Student: Which surface does this nanobody cover on its target, a TerB family tellurite resistance protein from a Gammaproteobacteria bacterium?

Target: MFNNIKTLFSKSDPSHTLEFEDEEIVPIAAAMVLLEVAWADHILQPEEIDLIESALIQLYGFDQIQAERVLKQAESEHKQSTGLHKFTRTLNEQLDIEEKVTLLTHLWRMNNLESASFHYEEHMIRKIADLLHLRHSEFIRAKLAAKQYQQP

Starting binder: QVQLVESGGGLVQPGGSLRLSCAASGSIFSLHTKGWYRQAPGKQRELVAHIYPGGGTKYADSVKGRFTISRDNAKNTVYLQMNSLKPEDTAVYYCNEEQWPGYTYRARNAKVETSWGQGTQVTVSS

This is the structural model for those sequences.
Amino acid sequence: MFNNIKTLFSKSDPSHTLEFEDEEIVPIAAAMVLLEVAWADHILQPEEIDLIESALIQLYGFDQIQAERVLKQAESEHKQSTGLHKFTRTLNEQLDIEEKVTLLTHLWRMNNLESASFHYEEHMIRKIADLLHLRHSEFIRAKLAAKQYQQP
Amino acid sequence: QVQLVESGGGLVQPGGSLRLSCAASGSIFSLHTKGWYRQAPGKQRELVAHIYPGGGTKYADSVKGRFTISRDNAKNTVYLQMNSLKPEDTAVYYCNEEQWPGYTYRARNAKVETSWGQGTQVTVSS
């Protein structure tokens, strides 16, 4: 167990953490990354909440209730100004490079939706890639994968 | 078209181990949840394990601590390491891939598409 995970587990005291299991630690960290990009310079829109929930469902196989719970916890952490570094450290410790590329691919997929009323700045997606220690080639690979994965 | 081919099944004594493999073809990227399910005669197919594209795993309670799902993206292959096998683990084991049709503003309305392999028999008996 790492020091950042201990901080997460201190919020996991029996009365507070009964809603979150060990298998939710990575999804919460991923939700924090998605929220950081979504909240960059704008108020979070309801359709952004739906898209982030859809990303969590696709990334982790959640049902709707689980996705809502994980996102609500991540929103709470974000409002408390917990800082992103604890969560990116968790992702770096728990995920391999391909899993990180997959997370970045979902950020690009959300950014590529023509019907969305929002647009993420590329520099925010780059910030996340840097925090995940991804090379420029891996950043580009995620961007290209998002284009290939889009449904006709 | 995704194709999934399982292998590694067989007959094993209680307490033994087996490693199942699932080779995927026709997929460009491993962006989808991979899983193992099993079906005993006369029973419904049940989840054994998932491995998520975003990281992490989930196990049925009956196999937790005994089975381990893993993947090798370079070979586009998913594995199920089965240790401490019991007679009740006897079943046909199926590999699957859950593919979402794309993003939707209403996640509850998304229809996941599932691809299945042909299955591999695991028999645990003396």

Tutor: A mostly helical patch, including the target's L51 to G61, E98 to L113, and Y149. Nanobody numbering here simply runs along the chain. Every structure and outcome we discuss is a computer prediction, with no laboratory measurement behind it.

Student: What does P53R, in the binder's CDR2, do to binding?

Tutor: It greatly weakens predicted binding. Proline rests against the target's L59, while the arginine variant has no reliable placement. A long, charged side chain probably suits that hydrophobic spot poorly.

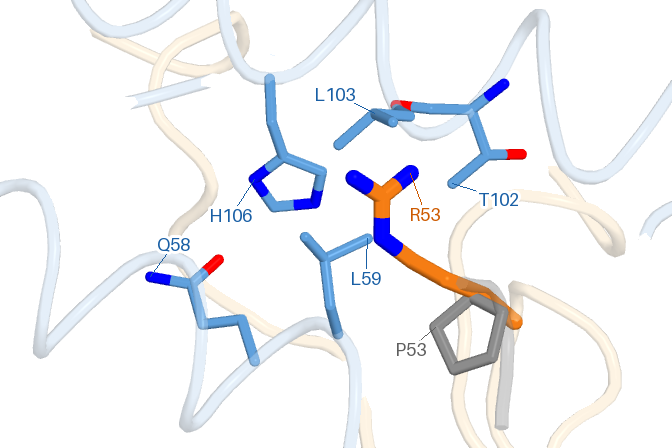
P53R overlaid on the earlier pose near target L59 and H106, with the old side chain gray, the new orange and target residues blue. Dashes in these pictures mark polar contacts in a single prediction; the text follows the consensus of the predictions, so the two can differ.

Student: Is I28W in CDR1 with Y52S in CDR2 a gain, a loss or neutral?

Tutor: A large predicted loss, with no dependable pose. The binder's I28 only grazes target Q148, while its Y52 lies against target Y60 and G61. Serine gives up that ring and tryptophan adds bulk, so either could be responsible.

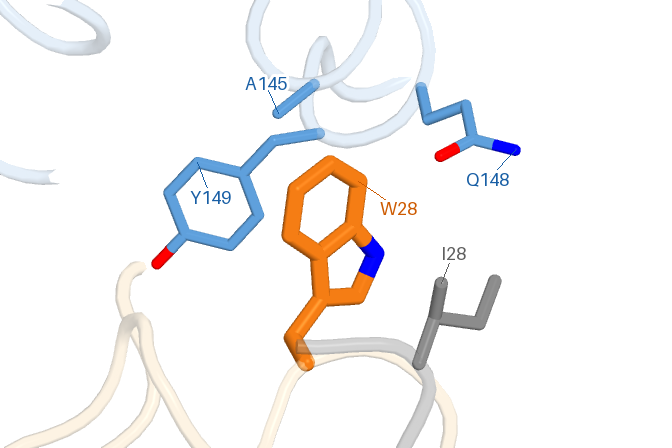
I28W overlaid on the earlier pose beside target A145, Q148 and Y149.

Student: Does G54R bind more tightly than the working design?

Tutor: No, far less tightly in the prediction, which finds no convincing arrangement. The binder's G54 uses its backbone to hydrogen-bond with target L59 and Y60. Such a close approach may leave little room for a side chain.

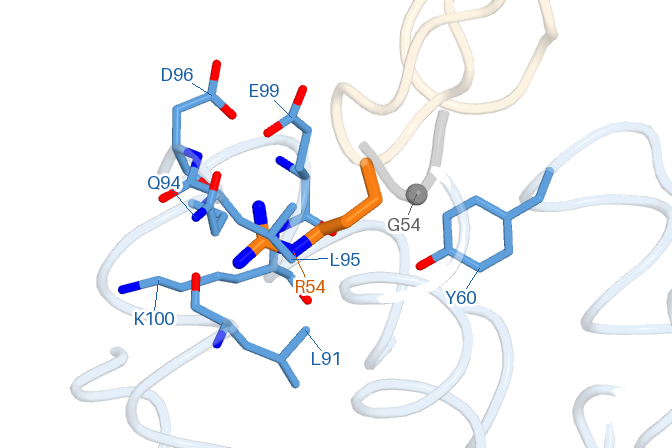
G54R overlaid on the earlier pose near target Y60, L95 and E99.

Student: How does I28T change affinity?

Tutor: It probably leaves it about unchanged. Isoleucine brushes target Q148 and the smaller, polar threonine brushes Y149, so there seems little contact to lose. We keep the starting design.

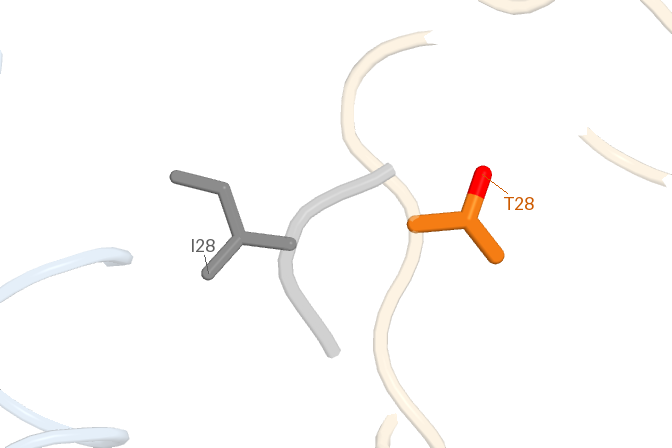
I28T with the old binder overlaid on the new pose and no target residue near enough to draw.

Student: Tell me whether I28L with G56L, in CDR2, affects binding.

Tutor: It seems to: predicted binding improves. The binder's L28 now nestles against target A145, Q148 and Y149. Its L56 meets target P27 and Y60, where glycine only skimmed E99. Added hydrophobic contact plausibly outweighs a few lost interactions, including binder G54's bond to Y60, though neither leucine can take sole credit. Both enter the working design.

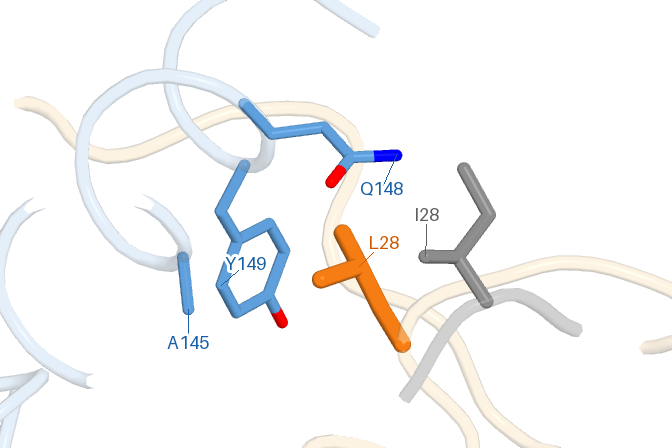
I28L beside target A145, Q148 and Y149.

Student: What does G102N, in CDR3, do to binding?

Tutor: Nothing notable; predicted binding holds steady. Glycine lightly touches target Q58 and R109, whereas asparagine leans on Y149. The pose shifts, and binder Y105 picks up target H106 and R109 as binder Y103 lets them go, perhaps an even trade. Glycine stays.

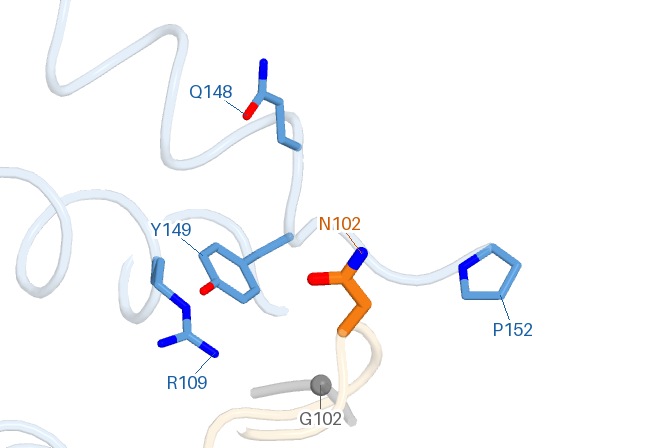
G102N near target R109, Q148 and Y149.

Student: How would you label L28H with G55M, in CDR2?

Tutor: As a large predicted loss, without a trustworthy pose. Histidine puts a polar ring in leucine's niche by target A145 and Y149. Methionine adds bulk where glycine just reaches target Y60 and E99. The two effects cannot be separated.

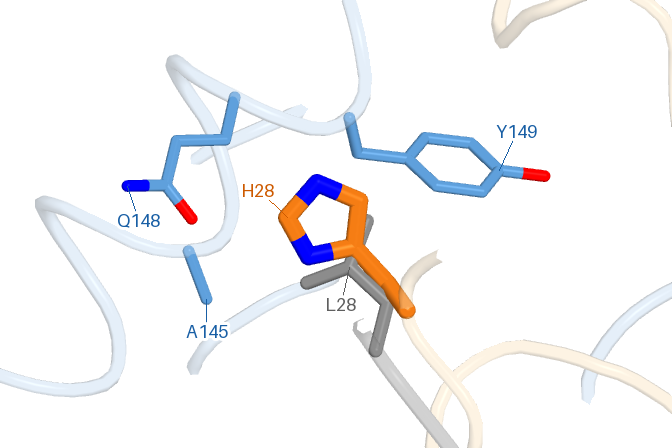
L28H beside target A145, Q148 and Y149.

Student: Does Q99R, in CDR3, bind more tightly than the working design?

Tutor: Yes, more tightly, as modelled. Neither residue makes lasting contact with the target, so the effect is presumably indirect. Binder Y105 gains target A55, Q58 and a backbone hydrogen bond to S54, while binder Y103 loses L51, H106 and R109. Arginine may favor a different loop arrangement, and it carries forward.

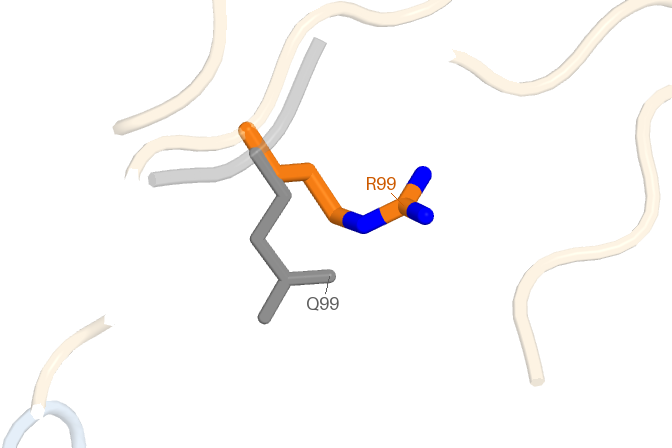
Q99R, with no target residue near enough to draw.

Student: How does R106D, also in CDR3, change affinity?

Tutor: It is predicted to raise it. Arginine grazes target E47, L51 and S115, and aspartate grazes only S54, which explains little. Elsewhere, binder H32 gains target Y149 and binder A107 gains I57, although binder Y105 loses its bond to S54. The charge reversal may help the loop settle. D106 joins the working design.

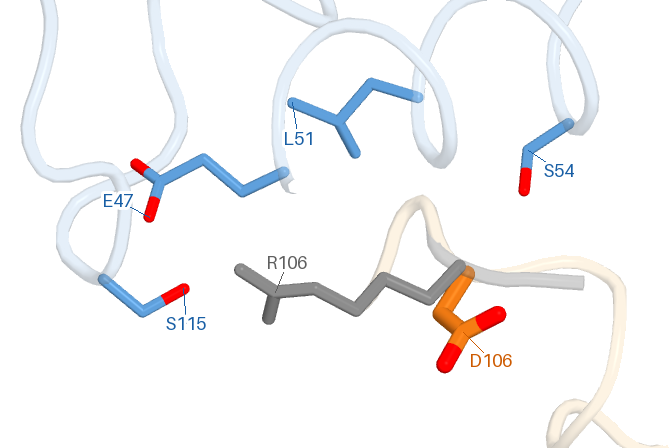
R106D near target E47, L51, S54 and S115.

Student: Tell me whether Y52W with Y105W, in CDR3, affects binding.

Tutor: It seems to: predicted binding weakens sharply. Binder Y105 now sits among target L51, S54, A55, H106, R109, M110 and L113, hydrogen-bonding to H106 and, through backbone, to Q58. Tryptophan keeps most neighbors but loses both bonds, forming a backbone one to S54 instead. Binder W52 adds target L59, while binder R108 loses packing with D50. The larger rings may fit less well, but either could be the cause.

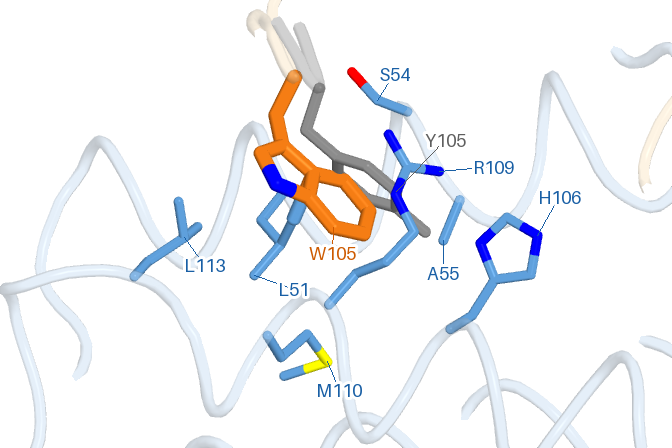
Y105W among target L51, S54, A55, H106, R109, M110 and L113.

Student: What does Y105D do to binding?

Tutor: It greatly weakens modelled binding. Aspartate holds none of tyrosine's contacts, and binder A107 loses target S54 and I57. Binder Y103 takes over A55, Q58 and H106, apparently without making up the difference. A small, charged group seems a poor substitute in this partly hydrophobic pocket.

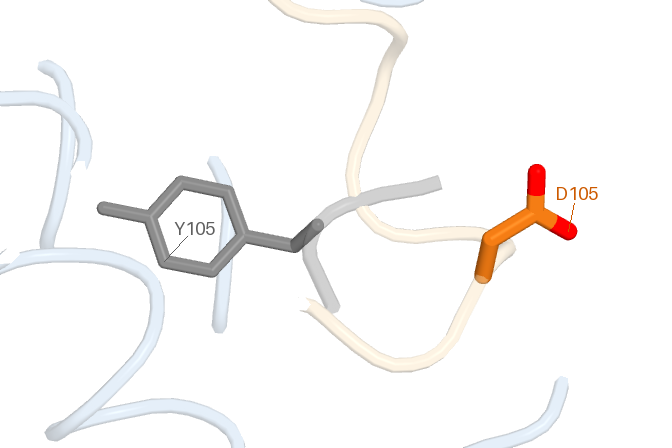
Y105D with the old binder overlaid on the new pose and no target residue near enough to draw.

Student: Is R108H, in CDR3, a gain, a loss or neutral?

Tutor: A predicted loss. Arginine touches target Q64 and forms a salt bridge with D50. Histidine hydrogen-bonds to Q64 but loses D50, probably because it is shorter and mostly uncharged.

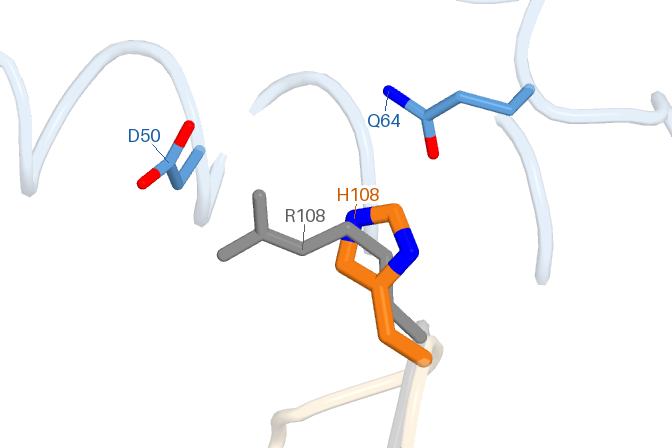
R108H beside target D50 and Q64.

Student: Does G54N bind more tightly than the working design?

Tutor: No, it is expected to bind far less tightly. Glycine pairs backbone to backbone with target L59, whereas the asparagine variant has no credible pose. Together with the arginine trial, this suggests even a modest side chain is unwelcome.

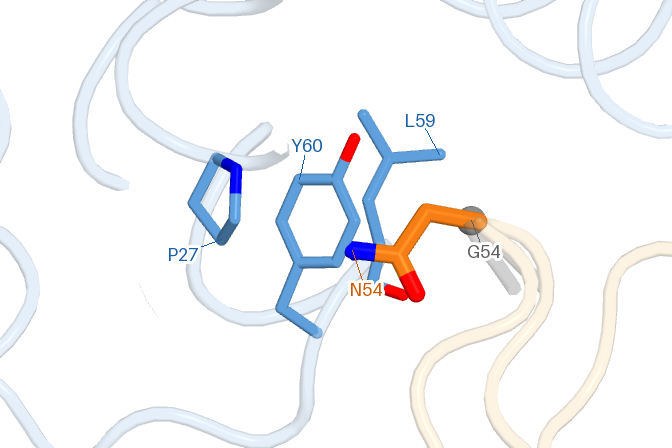
G54N overlaid on the earlier pose near target P27, L59 and Y60.

Student: How does G102A with Y105G change affinity?

Tutor: It probably lowers it greatly. Alanine, like glycine, only skims target Y149 and Q150, adding Q151. Binder G105 gives up the whole tyrosine pocket and merely brushes target D50, while binder A107 again loses S54 and I57. The missing ring is a natural suspect, but this trial cannot apportion blame.

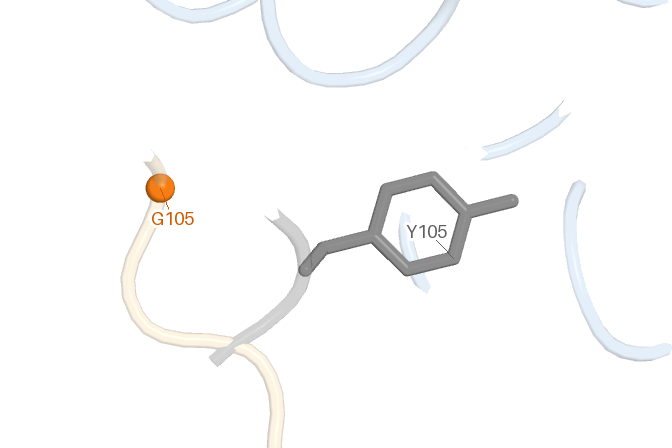
Y105G with the old binder overlaid on the new pose and no target residue near enough to draw.

Student: Tell me whether D106A affects binding.

Tutor: It seems to: computed binding drops steeply. Aspartate's faint contact with target S54 disappears and the pose shifts. Binder Y105 loses target L51, S54 and A55, while binder Y103 takes L51 and A55. This suggests aspartate helps position the loop, and that its earlier benefit goes beyond removing arginine.

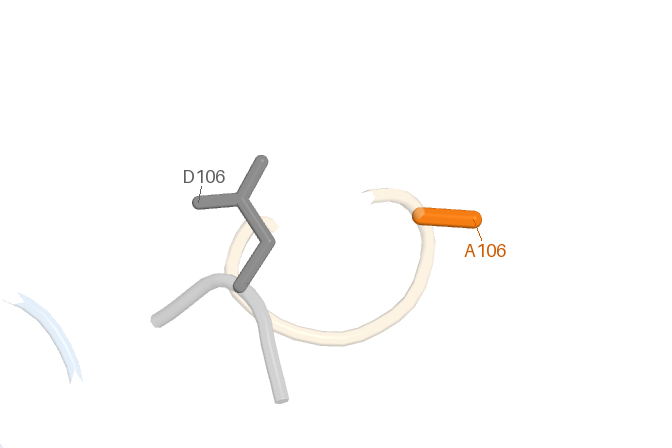
D106A with the old binder overlaid on the new pose and no target residue near enough to draw.

Student: What does G102A do by itself?

Tutor: It greatly weakens predicted binding. Alanine still grazes target Y149, but the pose shifts: binder L28 loses Q148 and Y149, and binder L31 loses T102. So this mutation could also contribute to the loss with Y105G. Size alone is an unlikely reason, since asparagine is tolerated in an earlier design. Perhaps the loop needs a backbone turn that glycine and asparagine adopt more readily.

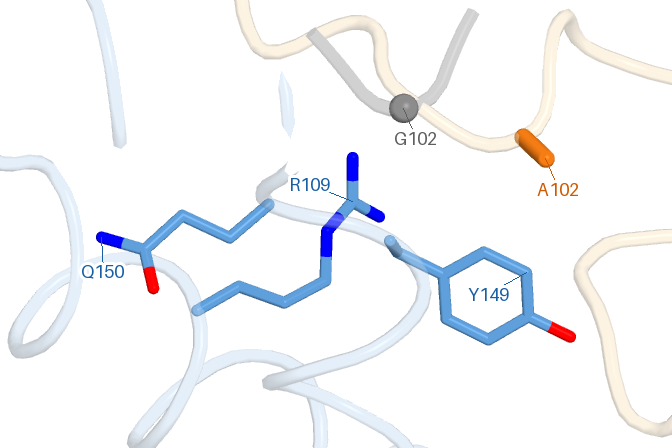
G102A near target R109, Y149 and Q150.

Student: Which design comes out best?

Tutor: The one carrying I28L, G56L, Q99R and R106D. It has a confidently modelled interface and is predicted to bind far better than the start.

Final binder: QVQLVESGGGLVQPGGSLRLSCAASGSLFSLHTKGWYRQAPGKQRELVAHIYPGGLTKYADSVKGRFTISRDNAKNTVYLQMNSLKPEDTAVYYCNEERWPGYTYDARNAKVETSWGQGTQVTVSS

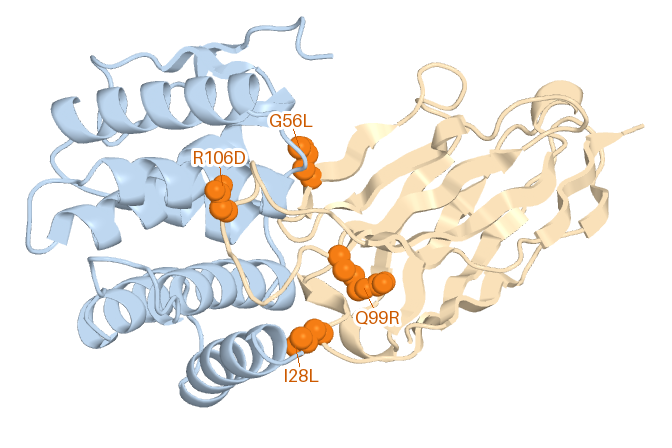
The final complex, with the target pale blue, the binder pale orange and the mutated side chains as orange spheres.

Student: So what does this target want from a binder?

Tutor: The predictions favor tyrosine at binder position 105, filling the pocket around target L51, H106 and M110, with W100 and A107 alongside on I57. They favor arginine at 108 for target D50, and the design retains a salt bridge from framework R71 to target E99. Binder L28, L31 and H32 gather around target Y149, while Y52, P53 and L56 cover the patch around target L59 and Y60. The leucines at 28 and 56 are supported as a pair.

They also favor residues that seem to shape the binder's loops: glycine at 54 and 102, arginine at 99 and aspartate at 106. They argue against arginine at 53, side chains at 54, alanine at 102 or 106, aspartate at 105 and histidine at 108.